Engineer: The target is a bacterial RNA-binding protein, or possibly one domain of it: MVELEKVLLNLVTPMVEEANSLDVRQMPSLNENEIILYVYAKSEDVARLIGRQGSMASALRQMMSIASRIEDKKITIKFETLTL

The starting nanobody, numbered sequentially along its chain, is: QVQLQESGGGLVQPGGSLRLSCAASGSISSFLAIGWYRQPPGKQREWVATILSNGDTFYADSVKGRFAISRDNAKNTVYLQMNDLKPEDTAVYYCNAVSIFSQSWGQGTQVTVSS

Folding the sequences together gives this model.
């Protein structure tokens, strides 16, 4: 669903300092019961989005499940620091 | 389209407290996240605090222990309690609400911390 990338982007955009470097992409999964989303950002923003002990990352995953109304699939959100 | 209006800003001495309010024209229970952001004079907007639809709260390091975000769904209002204010907290404070389809910004309220 193209809209999943947009929903996650809208959720994280106001939380980051360098929104122009922000990118969200859904990655392929061989498991039809899994959805994998990657958030790319600069290192300081990645740290902010993960939070202390991963607490913000966990909350963002929970929000995506609520927002997408997807109950029968596992949503995984991964964060990657932009290099080069 | 939901409208957001901030209030509660003002002039306060260092060490003082203010409570900001963000009133929404519609139900806030439908938003994924509502947060506070600030723009200090001559600087870019920065994140302050966020409350998620499940009630979890998150804070920027610079305000942890001093600020508290909360909400009252019956009043469609989100609050930012600011304690132990410092001159570096001087900024225009904005609220932002994120839904499935979009995000909305308020117009801002000025907070000035000065002796």
């Amino acid at each position: 669903m193209v809209e999943l990338e947009k929903v996650l982007l809208n959720l994280v955009t106001p939380m980051v300092e360098e929104a122009n470097s922000l990118d969200v992409r859904q990655m392929p999964s061989l498991n039809e019961n899994e959805i994998i989303l990657y958030v790319y950002a600069k290192s300081e923003d990645v740290a902010r989005l993960i939070g202390r002990q991963g607490s913000m990352a966990s909350a963002l995953r929970q929000m995506m499940s609520i927002a997408s109304r997807i109950e029968d699939k596992k949503i995984t959100i991964k964060f990657e620091t932009l290099t080069l | 389209q939901v409208q957001l209006q901030e209030s509660g800003g003002g002039l306060v001495q260092p060490g003082g407290s203010l409570r900001l309010s963000c009133a929404a024209s519609g139900s806030i229970s439908s938003f994924l996240a509502i947060g506070w952001y600030r723009q200090p004079p001559g600087k870019q907007r920065e994140w302050v605090a966020t409350i998620l639809s499940n009630g979890d709260t998150f804070y920027a390091d610079s305000v942890k222990g001093r600020f508290a975000i909360s909400r009252d769904n019956a009043k469609n209002t989100v609050y930012l309690q600011m304690n132990d204010l410092k001159p570096e907290d001087t900024a225009v404070y904005y609220c932002n609400a994120v839904s499935i389809f979009s995000q909305s910004w308020g117009q801002g309220t000025q907070v000035t911390v000065s002796s």

Where does it sit?

Analyst: On a mostly helical surface, with target N10, L11, P14 and M15 in one stretch and S55 through I70 in another. The nanobody meets it with all three CDRs and framework residues Y37, W47 and W105. All structures and binding effects here are computed, not measured. Each candidate is compared with the parent, the best design so far.

Engineer: What does D56S do in CDR2?

Analyst: Predicted affinity increases, making this the parent. The aspartate only grazes target A59, and the serine grazes I66. These faint contacts explain little, though shedding a charge beside nonpolar residues may help.

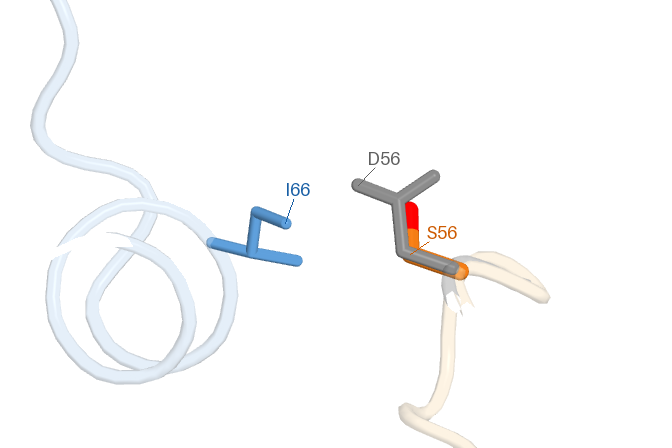
D56S near target I66, with the old binder laid onto the new pose; the old side chain is gray, the new one orange and the target blue. These views use one predicted model apiece and draw its polar contacts as dashes; the discussion ignores those that don't recur across predictions.

Engineer: And S56W at the same spot?

Analyst: It is computed to be unfavorable, so serine stays. Tryptophan rests against target Q62, replacing the light touch on I66. That added contact may not repay the cost of accommodating a bulky ring.

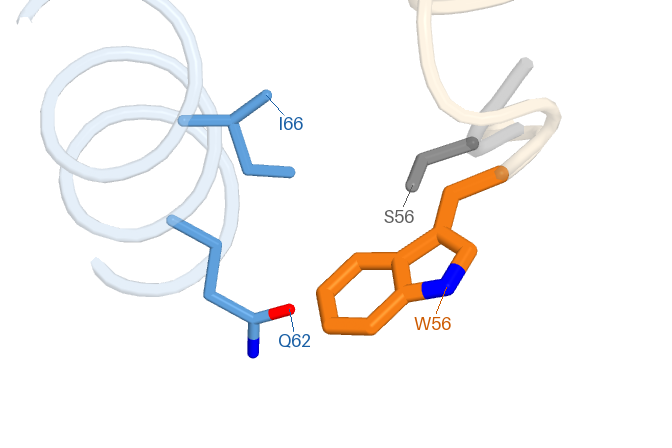
S56W with target Q62 and I66.

Engineer: What about L52K, also in CDR2?

Analyst: Predicted affinity decreases sharply. Leucine lies against target M63 and I66, while the lysine variant has no reliable placement. Burying a charge among these greasy side chains is probably costly.

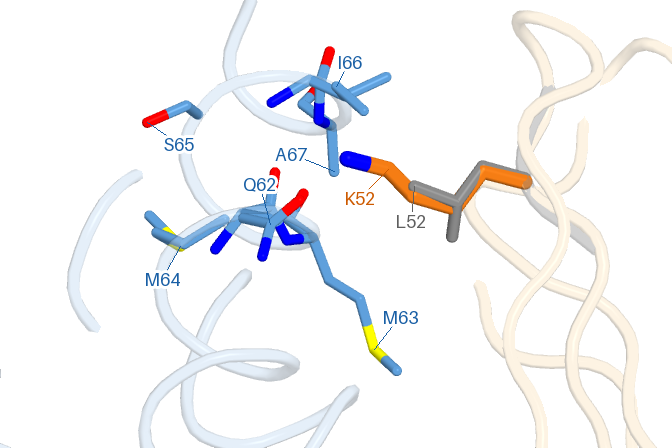
L52K laid onto the parent's pose, with target Q62 through A67.

Engineer: How does I100T fare in CDR3?

Analyst: Predicted affinity is essentially unchanged, and the parent stays. Both residues hydrogen-bond to target N10 through the backbone, which may explain why the side chain matters little.

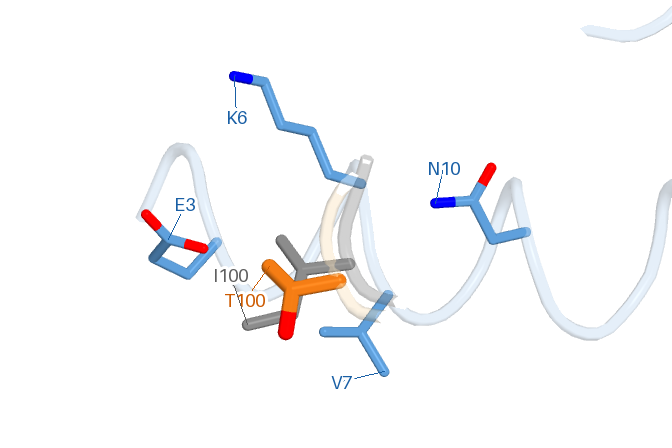
I100T with target E3, K6, V7 and N10.

Engineer: And V98Y in that loop?

Analyst: It is computed to be strongly unfavorable. Valine sits against target N10, and with tyrosine the complex cannot be modelled with confidence. The space may be too tight for a ring.

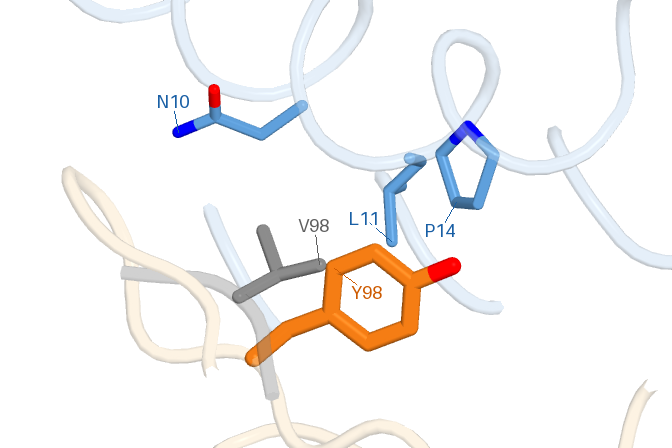
V98Y with target N10, L11 and P14.

Engineer: What happens with S56A+F101L?

Analyst: The pair is computed to be about neutral and is not kept. Alanine skims target I66 as serine does. Binder F101 brushes target K6 and N10, and leucine brushes only N10. Both positions appear peripheral.

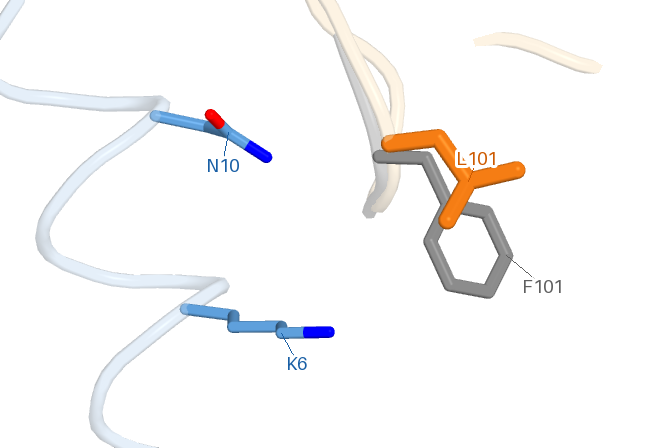
F101L with target K6 and N10.

Engineer: What does Q103E do in CDR3?

Analyst: Predicted affinity decreases steeply. Glutamine leans on target T13, but glutamate leaves the binding mode uncertain. Since their shapes are similar, the negative charge is the likely problem.

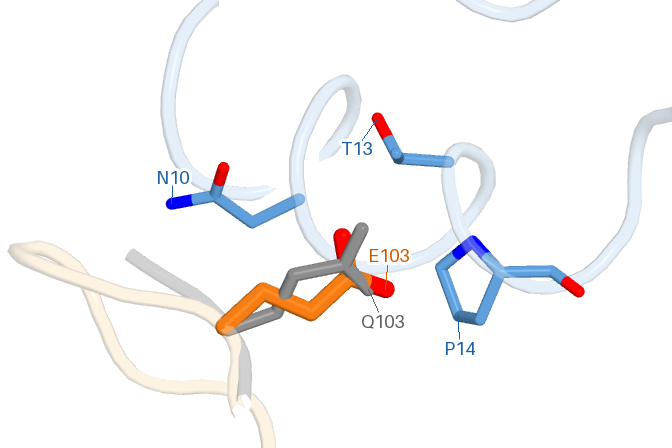
Q103E laid onto the parent's pose, with target N10, T13 and P14.

Engineer: And L52K+Q103F?

Analyst: Together they are computed to be very unfavorable. Binder L52 normally meets target M63 and I66, and Q103 meets T13, but no dependable complex emerges here. L52K does this alone, so the phenylalanine cannot be judged.

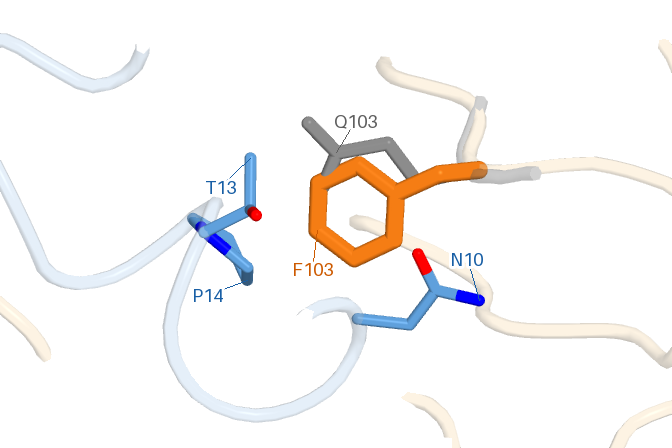
Q103F laid onto the parent's pose, with target N10, T13 and P14.

Engineer: What about T50Y in CDR2?

Analyst: There is a large decrease in predicted affinity. Threonine tucks against target M63, whereas the tyrosine variant finds no convincing position. A large ring probably crowds the middle of the interface.

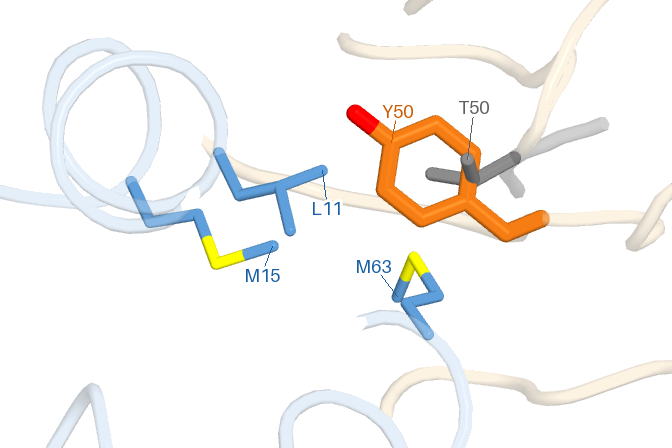
T50Y with target L11, M15 and M63.

Engineer: How does N54S come out?

Analyst: Predicted affinity decreases greatly, and the parent stands. Asparagine contacts target I66 in this parent, and with serine the docking becomes doubtful. That contact hardly explains so large an effect; the amide may also support the CDR2 turn.

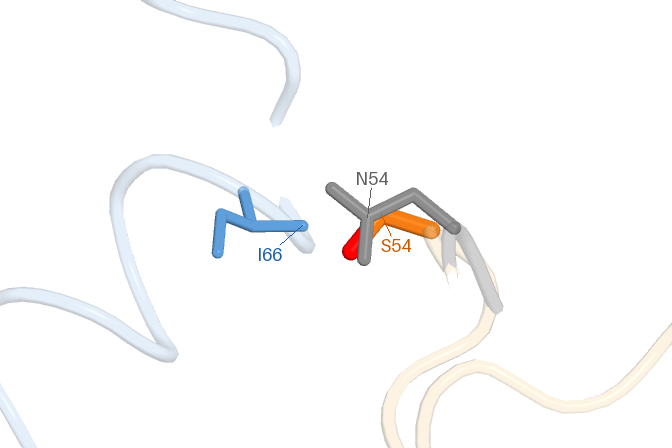
N54S laid onto the parent's pose, with target I66.

Engineer: What about S102Y+Q103I in CDR3?

Analyst: Predicted affinity increases substantially, and both changes enter the parent. Serine grazes target N10, while tyrosine makes no consistent contact. Isoleucine keeps glutamine's contact with target T13 and adds N10. Elsewhere, binder F58 gains target I66 and binder L32 loses A67. Nonpolar packing against the helix may help, but neither change can be credited alone.

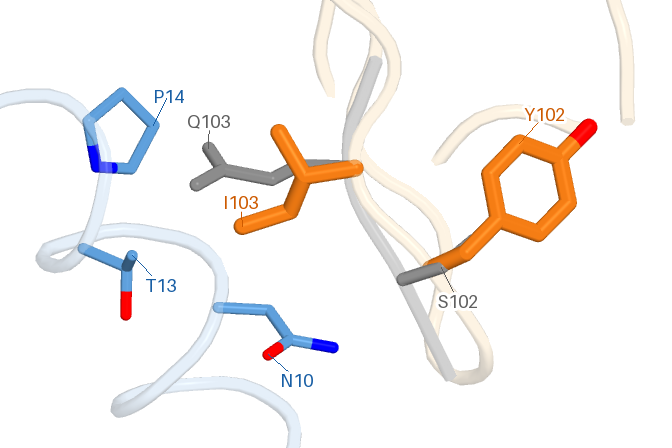
S102Y+Q103I with target N10, T13 and P14.

Engineer: And I100L on that parent?

Analyst: Predicted affinity holds about level, so isoleucine remains. Leucine keeps the backbone hydrogen bond to target N10 and trades packing against K6 for a backbone bond to it. Binder I103 loses N10. Again, position 100 seems tolerant.

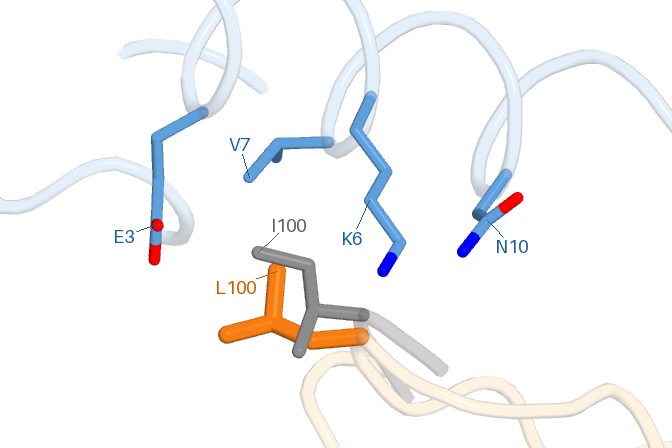
I100L with target E3, K6, V7 and N10.

Engineer: What does V98T do?

Analyst: It is computed to be highly unfavorable. Threonine contacts target L11 in place of valine's N10. Binder F58 also loses target I66, and binder D61 loses its hydrogen bond to S55. Threonine is about valine's size, so its hydroxyl probably suits this spot poorly.

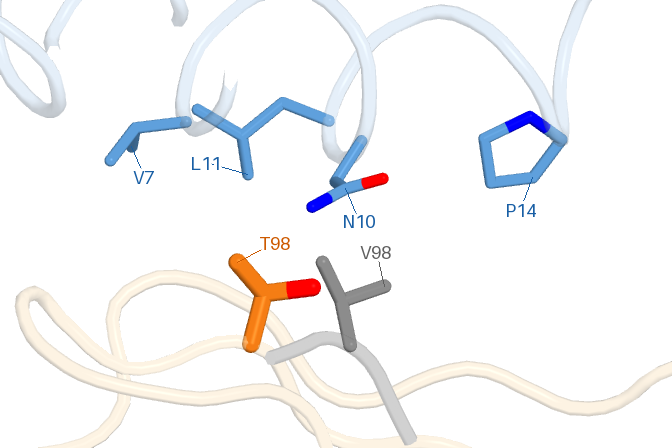
V98T with target V7, N10, L11 and P14.

Engineer: And L52F?

Analyst: Predicted affinity increases, and this becomes the parent. Leucine meets target M63 and I66; phenylalanine nestles among M15, M56, A59, L60 and M63. The nanobody repositions, bringing its L32 against target L11, M63 and I66. Binder Y37 loses target M15, and binder Q44 loses E17 and its hydrogen bond to R48. Filling the hydrophobic pocket apparently outweighs those losses.

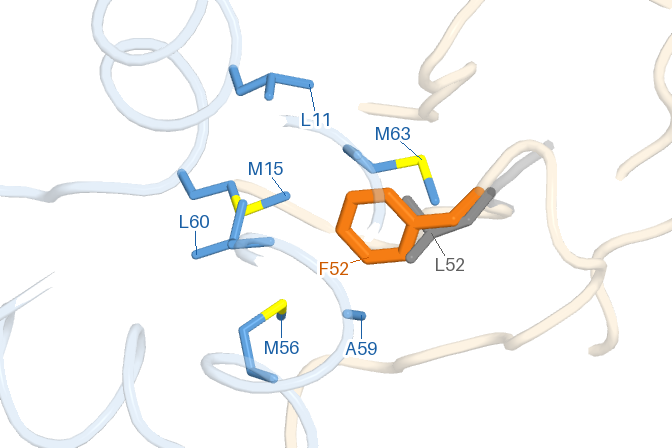
L52F, with the old binder laid onto the new pose, and target L11, M15, M56, A59, L60 and M63.

Engineer: How about L32F+V98M, in CDR1 and CDR3?

Analyst: Predicted affinity decreases markedly, so neither is kept. Phenylalanine retains target L11 but exchanges M63 and I66 for V7 and A67. Methionine adds P14 to valine's N10 and L11. As the binder moves, its Q44 regains target E17 and R48, and its R45 hydrogen-bonds to the backbone of P14. However, binder W47, T50 and F52 lose target R48, M15 and M56, respectively. The combined bulk may pry the central contacts apart.

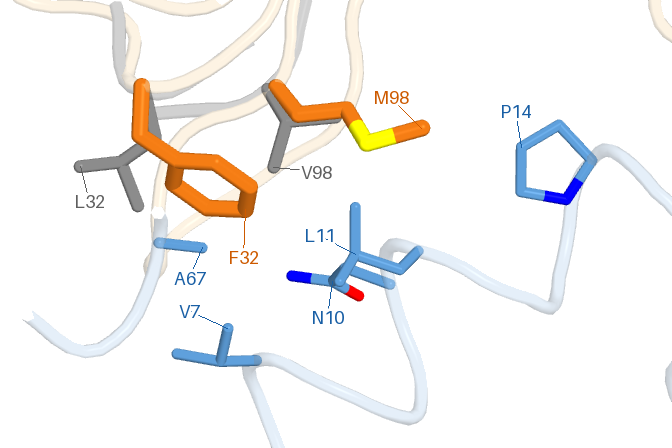
L32F+V98M, with the old binder laid onto the new pose, and target V7, N10, L11, P14 and A67.

Engineer: What happens with F52L+I103S?

Analyst: The pair is computed to be strongly unfavorable, leaving the parent in place. Leucine withdraws from the pocket to target M63 and I66, and serine lacks isoleucine's contact with N10. The binder swings back, restoring its Y37 and Q44 contacts while its L32 loses target L11, M63 and I66. This mirrors L52F, though the serine may add to the loss.

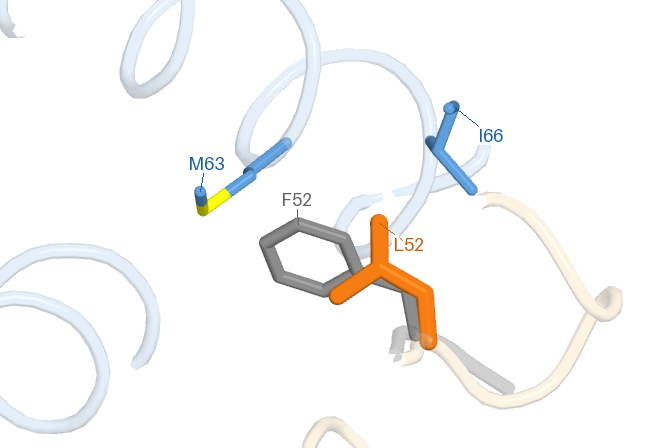
F52L, with the old binder laid onto the new pose, and target M63 and I66.

Engineer: And T50F+V98R?

Analyst: Predicted affinity decreases heavily. Binder T50 touches target M15, and V98 touches N10 and L11, but the variant has no trustworthy arrangement. Crowding at either position, or a buried charge at 98, could be responsible.

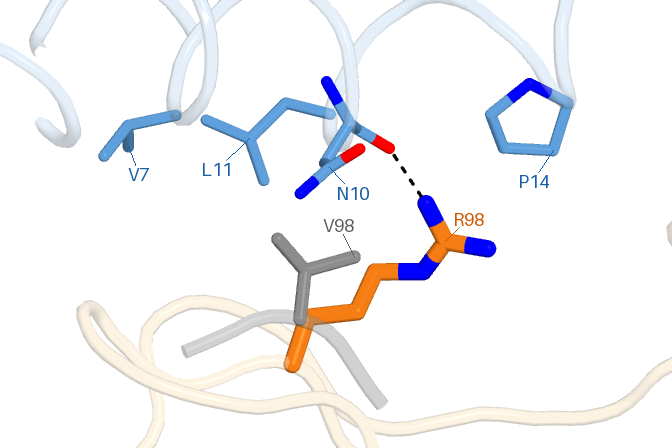
V98R with target V7, N10, L11 and P14.

Engineer: Which design is best overall?

Analyst: The one carrying L52F+D56S+S102Y+Q103I, with a confidently modelled interface and much higher predicted affinity than the start: QVQLQESGGGLVQPGGSLRLSCAASGSISSFLAIGWYRQPPGKQREWVATIFSNGSTFYADSVKGRFAISRDNAKNTVYLQMNDLKPEDTAVYYCNAVSIFYISWGQGTQVTVSS

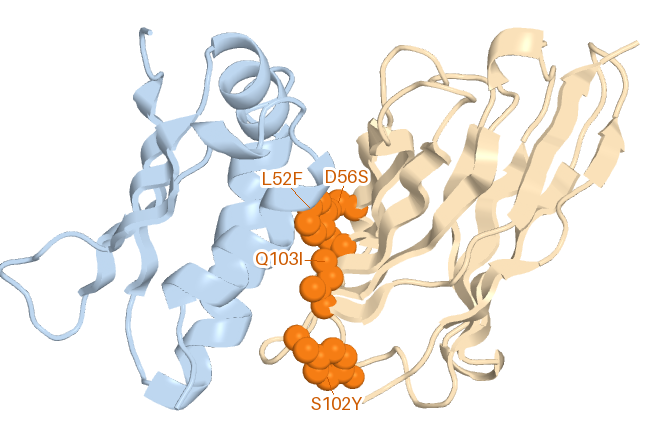
The final complex, with the target pale blue, the binder pale orange and side chains that differ from the start as orange spheres.

Engineer: So what does this target want from a binder?

Analyst: The predictions favor a well-fitted hydrophobic center. Binder F52 fills the pocket of target M15, M56, A59, L60 and M63, flanked by L32, W47 and F58, while Y37 and W105 cover target P14. They favor compact threonine at binder position 50, small nonpolar valine at 98 and asparagine at 54, which hydrogen-bonds to target Q62 in the final model. Position 56 suits a small, uncharged residue, Y102 and I103 are favored as a pair, and 100 tolerates some variation. They disfavor lysine at 52, glutamate at 103, tryptophan at 56, serine at 54, large rings at 50 or 98, and even a small polar residue at 98.